Interviewer: The target is an IraD/Gp25-like domain-containing protein from the Terrabacteria group.

Target sequence: MTATSLRFDEGEGIVTSAAGRVAFVHGDDAIRQAIMLLLGTVPGERLMRPDYGSHLHRLLFAPNDQTTAGLAIHYVRHALERWEPRVEVEQVDADPDPDVATRLNVHLRYRVRQTLATGVLDYPLDLGEPS

Starting minibinder: SSRKKVIRRALQMMLDALEDGESGEEAFEMMQDMLADIQKRVKKKGEDGELSEEDVEEAKDFIVEQMEELGLDPEDLTEDNLKEFMEKVKEEDQ

This is the structural model for those sequences.
Amino acid sequence: MTATSLRFDEGEGIVTSAAGRVAFVHGDDAIRQAIMLLLGTVPGERLMRPDYGSHLHRLLFAPNDQTTAGLAIHYVRHALERWEPRVEVEQVDADPDPDVATRLNVHLRYRVRQTLATGVLDYPLDLGEPS
Amino acid sequence: SSRKKVIRRALQMMLDALEDGESGEEAFEMMQDMLADIQKRVKKKGEDGELSEEDVEEAKDFIVEQMEELGLDPEDLTEDNLKEFMEKVKEEDQ
């Protein structure tokens, strides 16, 4: 059961005004949830789509350094470009969590192609202790 | 070493891309883009560990030089020959 069923039918959004403010479309919650699912899925977990998912799991037990951040950025971009055609990825960055040493916070900015609305998503990636 | 870590991760990224069905050329380009981003991050975020911009550049140069020495062009990359390359790189890294 997903929280998007009631919001999926709304389709209403706040578009940019003449002043140029960024608007969020209410239906974007479904896209955001799909992105969270995609990034959290290991390829092979879905029987009907065995290639679906991201390679973020490859980073388990990696040290929380710049190499790991760079890999995370590219794995996120790759998964989205392959599996989430409703968005255009504008920027992906990643920073270590200031409070949890083994957590890498991925910062995603994207544009919904049909509405041109900008979305943002922070994905916390737990790396675990390096071996 | 930090250079060894970058090399291993870069090669693994290419292997992941090939497993996803990307061409060898696309996998190689993705690897180069990743290394460029890591280098930029090291420069921008500062260096808090052992990794420098020079380490990343040396890792990139090493991969390219070893592929050329073995006659392995990006367009010819497959999962199998990349795995063989990765084993040979482990030997050189000793």
């Amino acid at each position: 059961m997903t929280a998007t069923s009631l919001r999926f039918d709304e389709g209403e959004g706040i578009v940019t005004s003449a002043a140029g403010r960024v608007a969020f479309v209410h239906g974007d919650d479904a896209i955001r949830q799909a992105i969270m699912l995609l990034l959290g899925t290991v390829p092979g977990e879905r029987l009907m789509r065995p290639d679906y998912g991201s390679h973020l799991h490859r980073l388990l037990f990696a040290p929380n350094d710049q190499t790991t951040a760079g890999l995370a950025i590219h794995y996120v971009r790759h998964a989205l470009e392959r599996w989430e055609p409703r968005v255009e990825v504008e920027q992906v960055d990643a920073d270590p969590d200031p409070d949890v040493a083994t957590r890498l916070n991925v910062h995603l900015r994207y544009r919904v192609r049909q509405t041109l609305a900008t979305g943002v998503l922070d994905y916390p990636l737990d790396l675990g202790e390096p071996s | 070493s930090s250079r060894k870590k970058v090399i291993r991760r870069a090669l693994q990224m290419m292997l992941d891309a090939l497993e996803d069905g990307e061409s060898g050329e696309e996998a190689f380009e993705m690897m180069q883009d990743m290394l460029a981003d890591i280098q930029k991050r090291v420069k921008k975020k500062g260096e808090d560990g052992e990794l420098s911009e020079e380490d990343v550049e040396e890792a990139k140069d090493f991969i390219v030089e070893q592929m050329e020495e073995l006659g392995l062009d990006p367009e010819d990359l497959t999962e199998d020959n990349l795995k063989e390359f990765m084993e040979k790189v482990k030997e050189e890294d000793q």

Designer: All structures and binding outcomes here are computed predictions, not assay measurements.

Interviewer: With the starting binder as the reference, what does E22K do?

Designer: It comes out behind in the prediction. The binder's loop residue E22 rests against target H78. The lysine cannot be placed reliably, so contacts do not explain the loss.

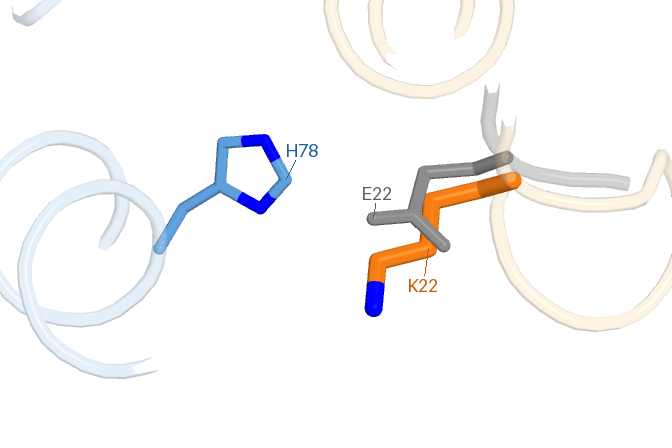
E22K near target H78, with the old side chain gray, the new one orange and target residues blue. In every panel, a dashed line is a polar contact in that particular model; a bond that most other predictions lack is treated as absent in the text.

Interviewer: What about K45R, in the binder's second helix?

Designer: Computed binding is essentially unchanged. Arginine keeps the salt bridge to target D95 but loses the packing on Q66. Either positive side chain appears to serve.

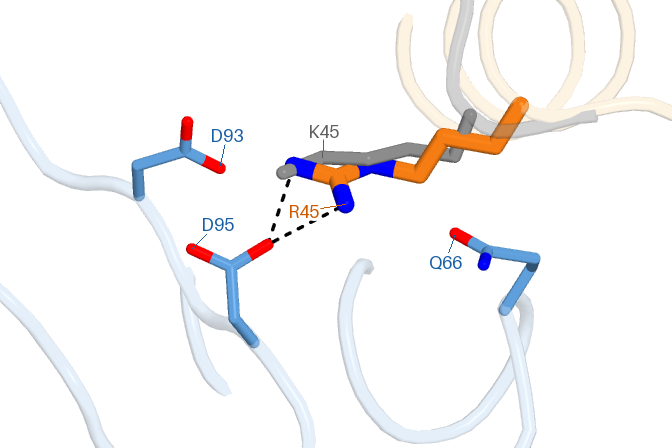
K45R with target Q66, D93 and D95.

Interviewer: And K5R/D16L, in the first helix?

Designer: The pair comes out level in the prediction. R5 preserves the salt bridge to target D65. L16 still touches target R58, but gives up aspartate's salt bridge there and its contacts with H55 and Y75. New packing elsewhere may compensate.

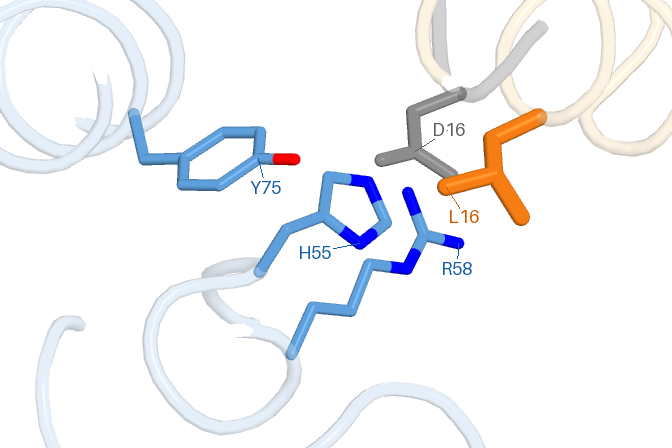
D16L with target H55, R58 and Y75.

Interviewer: How does M34V fare?

Designer: It scores about the same as the reference. In the second helix, valine lies against target L71 and H74 as methionine does, suggesting that a smaller hydrophobic group suffices.

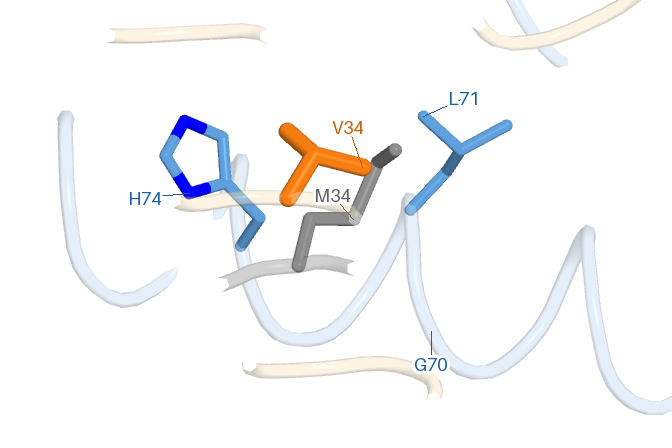
M34V with target G70, L71 and H74.

Interviewer: What happens with R41K/L51K?

Designer: Predicted binding holds steady. In the second helix, K41 keeps the salt bridge to target D93 and reaches D95 and I73, but loses the hydrogen bond to Q66. The binder's loop residue L51 only grazes target T67, and lysine there finds no lasting partner.

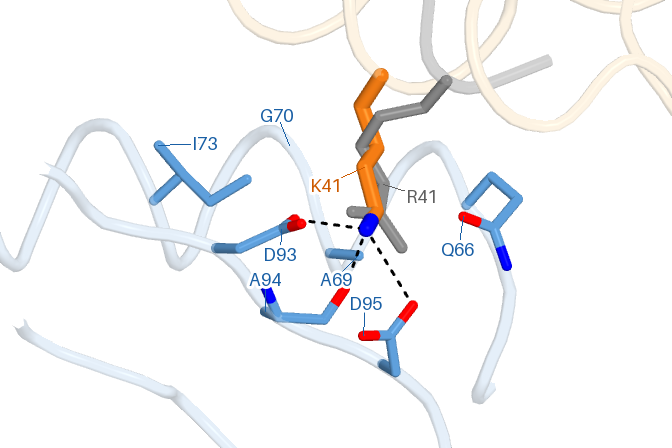
R41K with target Q66, A69, I73, D93, A94 and D95.

Interviewer: And with R9Y/I38H?

Designer: The prediction is roughly a tie. In the first helix, Y9 covers target T67 and L71, as arginine does. In the second, histidine at 38 touches target Q66 instead of T67, while binder R41 loses some packing.

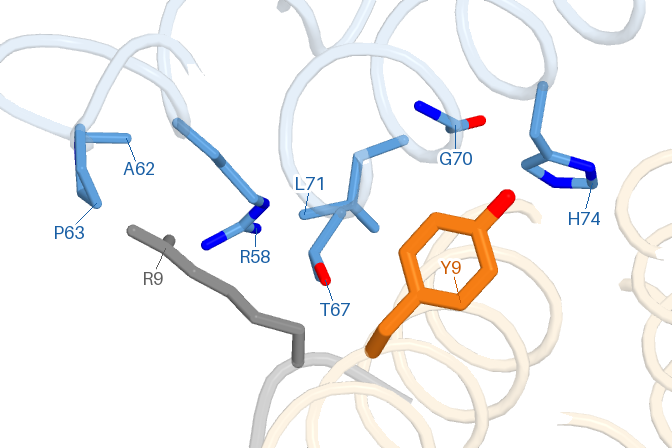
R9Y with target residues including T67 and L71.

Interviewer: What does D37E change?

Designer: Very little in computed binding. The longer acid in the second helix trades a hydrogen bond and packing with target H74 for packing on I73, apparently an even exchange.

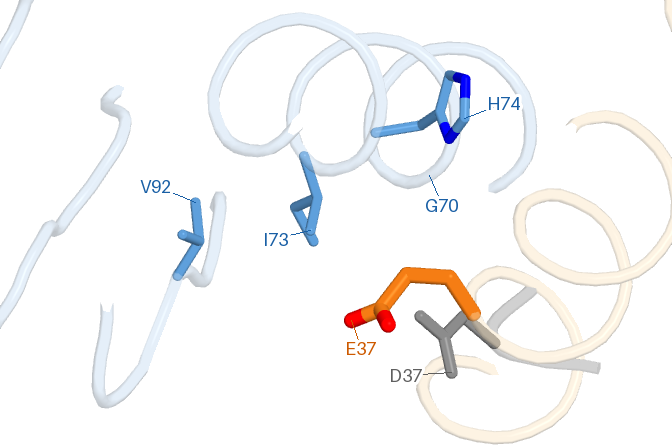
D37E with target G70, I73, H74 and V92.

Interviewer: How about Q12F?

Designer: It is predicted to weaken binding. Q12, in the first helix, only brushes target R58 and Y75. The phenylalanine's placement is uncertain, which leaves the cause open.

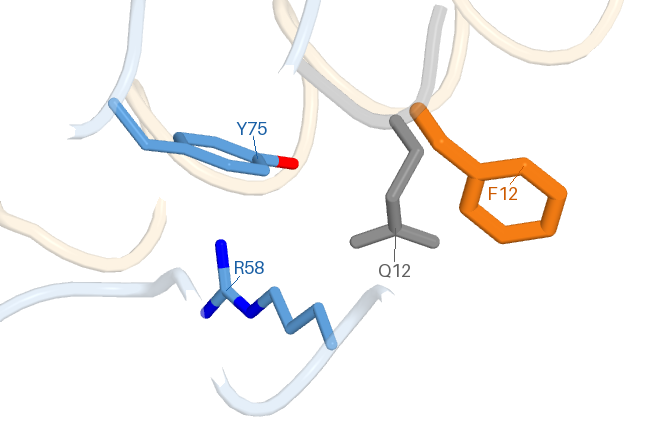
Q12F with target R58 and Y75.

Interviewer: Where does R9K/M30A land?

Designer: About level by the score, so the starting binder remains the reference. K9 retains the packing on target T67 and L71. In the second helix, alanine loses methionine's contact with target H78, which seems dispensable here.

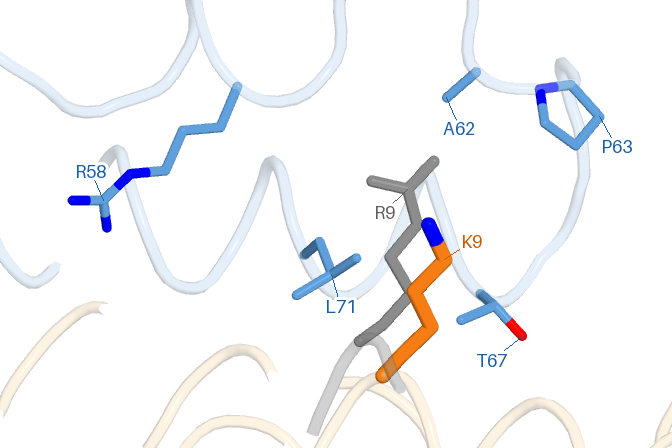
R9K with target residues including T67 and L71.

Interviewer: What about R9E/R41Y?

Designer: It comes out far ahead in the prediction and becomes the reference. Y41 gives up the salt bridge to target D93 and the hydrogen bond to Q66, but packs across Q66, A69 and now I73, still hydrogen-bonding to the A94 backbone. A ring with a polar tip plausibly suits that combination of packing surface and exposed backbone. Binder E9 keeps contact with target L71, while binder K5 picks up T67. The substitutions arrive together, so neither gets sole credit.

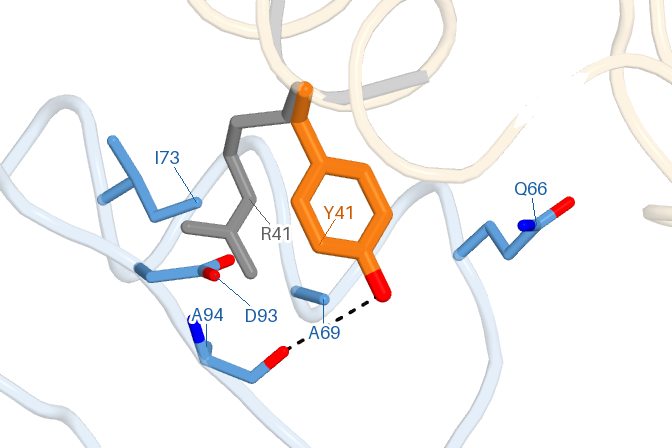
R41Y, with the old binder laid onto the new pose, beside target Q66, A69, I73, D93 and A94.

Interviewer: From there, what does E9R/G49E do?

Designer: Computed binding goes down sharply. R9 leaves target L71 for T67 and a hydrogen bond to T68. In the binder's loop, G49 skims target Q66, whereas E49 has no stable contact, and neighbouring E50 loses its hydrogen bonds to Q66. Glycine may allow a loop shape that glutamate disfavors, but either substitution could be responsible.

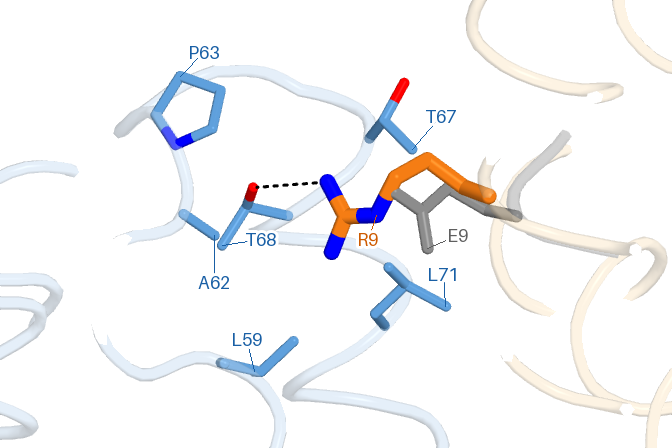
E9R with target residues including T67, T68 and L71.

Interviewer: And D37E/I38V?

Designer: That design is far inferior by the score. E37 keeps the salt bridge to target R77 and packing on H74, but loses the H74 hydrogen bond. V38, like isoleucine, sits against target G70. D37E alone is neutral in the starting binder, which casts suspicion on the smaller valine, although the surroundings now differ.

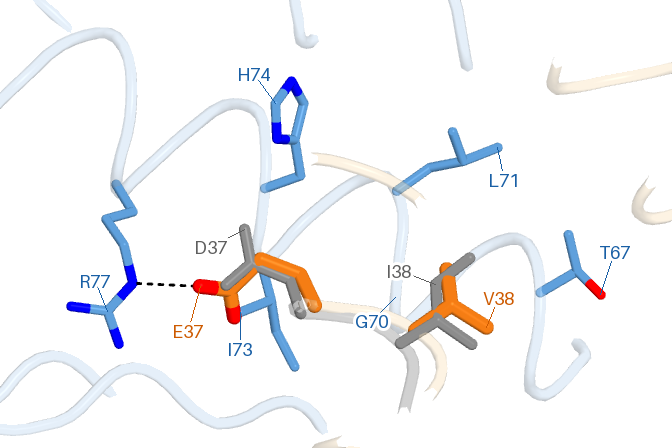
D37E/I38V with target G70, I73, H74 and R77.

Interviewer: How does D20E/Y41R compare?

Designer: It falls far behind in the prediction. In the first helix, the acid at 20 switches from target R58 to H55 and R82. R41 keeps tyrosine's contacts except with target Q66, on which binder E50 also loosens its hold. This fits a role for tyrosine without isolating it.

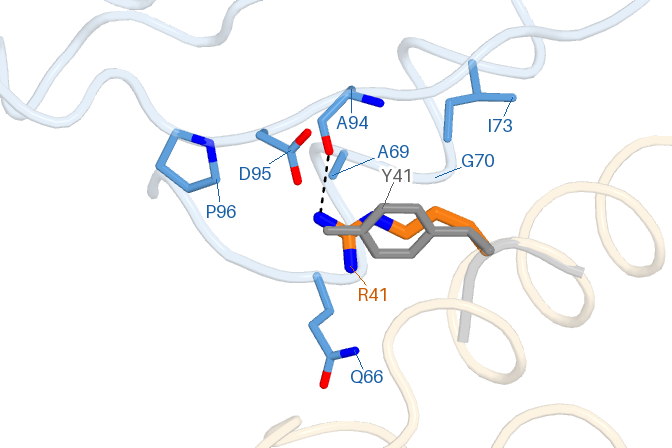
Y41R with target Q66, A69, I73 and A94.

Interviewer: What does M30D do?

Designer: Computed binding hardly moves. Methionine's packing on target H78 goes, and the short aspartate scarcely reaches H74 or H78.

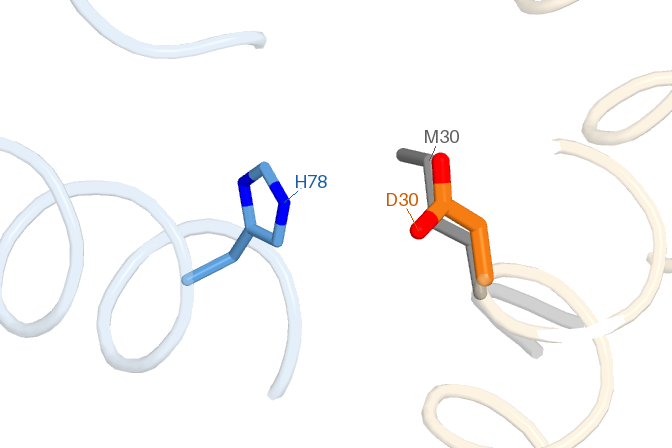
M30D with target H78.

Interviewer: And M30E?

Designer: It is predicted to strengthen binding and joins the reference. Glutamate keeps the packing on target H78 and adds a hydrogen bond to H74. Since aspartate offers the same charge without a gain, the extra reach probably matters.

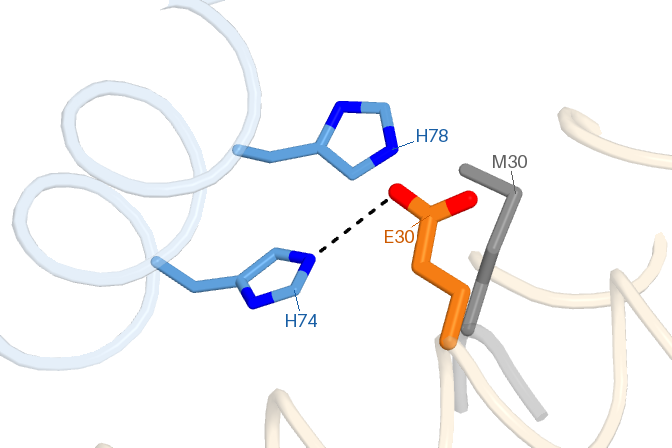
M30E with target H74 and H78.

Interviewer: What comes of K5M/K45R?

Designer: Computed binding goes down a long way. M5 still touches target T67 but cannot form lysine's salt bridge to D65. R45 keeps the bridges to target D93 and D95 and adds a hydrogen bond to the A94 backbone. Earlier designs tolerate K45R and K5R, so the lost charge at binder position 5 is the likelier cause.

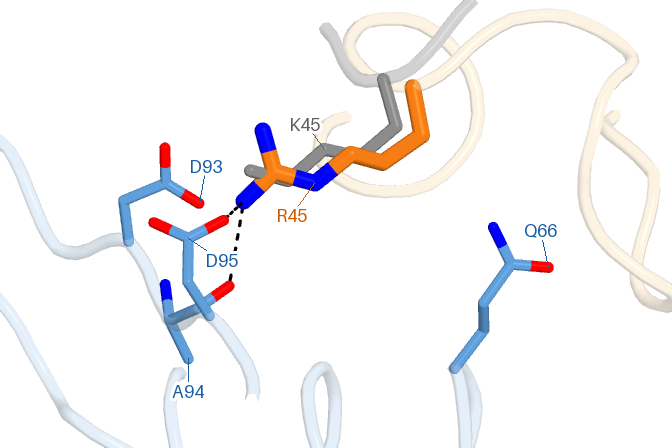
K45R with target Q66, D93, A94 and D95.

Interviewer: How about A17N?

Designer: It is superior by the score and is carried forward. Alanine, in the first helix, makes no consistent target contact, while asparagine hydrogen-bonds to target R58. Its amide oxygen is a natural acceptor for arginine, which may outweigh binder M13 losing contact with target H74.

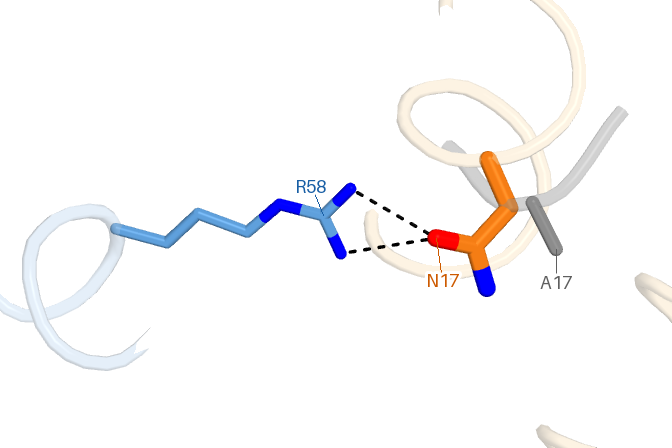
A17N with target R58.

Interviewer: What happens with Y41T/L51K?

Designer: The pair is predicted to weaken binding greatly. T41 touches target A69, G70 and I73, but loses Q66 and the A94 backbone hydrogen bond, presumably for lack of reach. Binder L51 now packs and makes a backbone hydrogen bond with target Q66, and lysine does neither, so its earlier tolerance may not apply. Both substitutions could contribute.

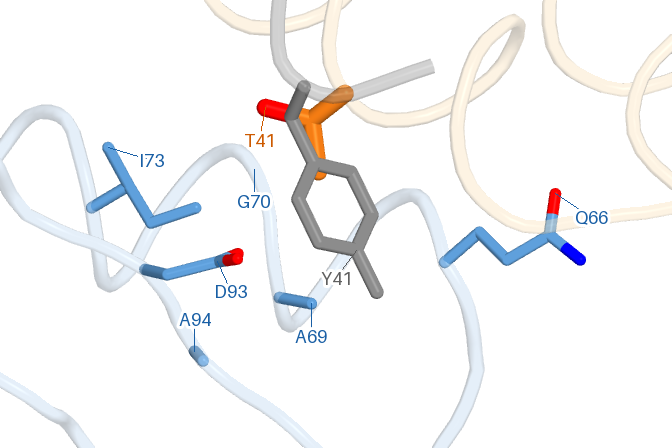
Y41T with target Q66, A69, G70, I73 and A94.

Interviewer: And D20Q?

Designer: It comes out about even in the prediction, and the reference stays. A hydrogen bond to target R58 replaces the salt bridge, suggesting that a neutral polar partner is enough here.

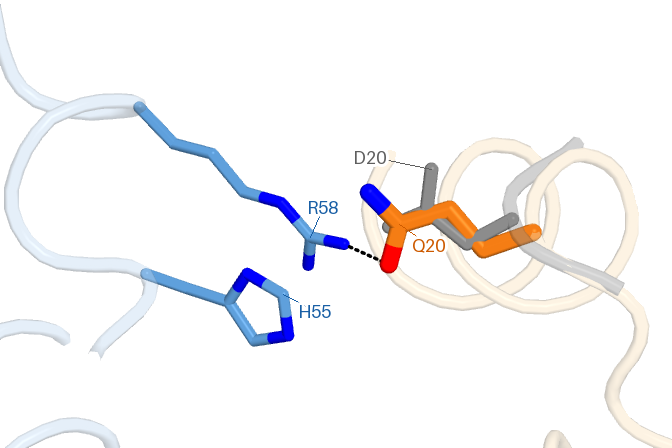
D20Q with target H55 and R58.

Interviewer: Which design is best overall?

Designer: The one carrying R9E/A17N/M30E/R41Y. It comes out far ahead of the start in the prediction, and its interface is modelled with confidence.

Final sequence: SSRKKVIREALQMMLDNLEDGESGEEAFEEMQDMLADIQKYVKKKGEDGELSEEDVEEAKDFIVEQMEELGLDPEDLTEDNLKEFMEKVKEEDQ

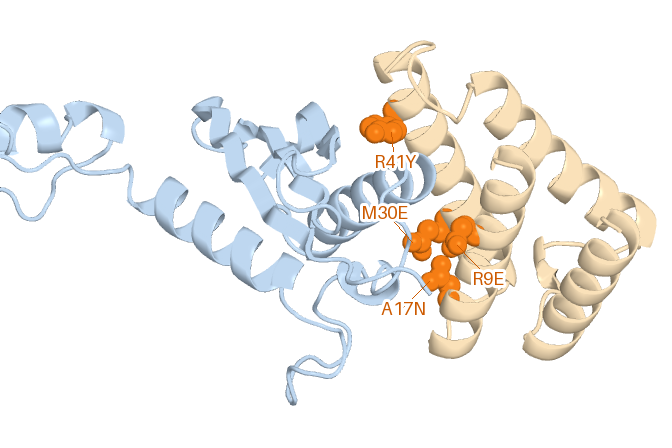
The whole final complex, with the target pale blue, the binder pale orange and side chains that differ from the start as orange spheres.

Interviewer: So what does this target want from a binder?

Designer: On the binder's second helix, the predictions favor tyrosine at 41, spanning target Q66, A69 and I73 and reaching the A94 backbone. Its gain appears together with glutamate at binder position 9, against target T67 and L71. They also favor polar side chains long enough to hydrogen-bond: binder E30 to target H74, and binder N17 to target R58, each supported by a single substitution.

Around these, the favored design places positive charges at binder position 5, facing target D65, and at 44 and 45, facing the target's D93 and D95 patch. Binder D37 pairs with target H74 and R77, while hydrophobic binder residues 13, 34 and 38 cover target Y75, L71 and G70. Position 34 accepts valine, 45 arginine and 20 glutamine.

The predictions argue against E22K and Q12F, at least in the starting binder. With less certainty, because the substitutions come in pairs, they also discourage removing the charge at 5, replacing E9 or Y41, shrinking I38, lengthening the acids at 20 and 37, or disturbing the binder loop at 49 to 51 where it meets target Q66.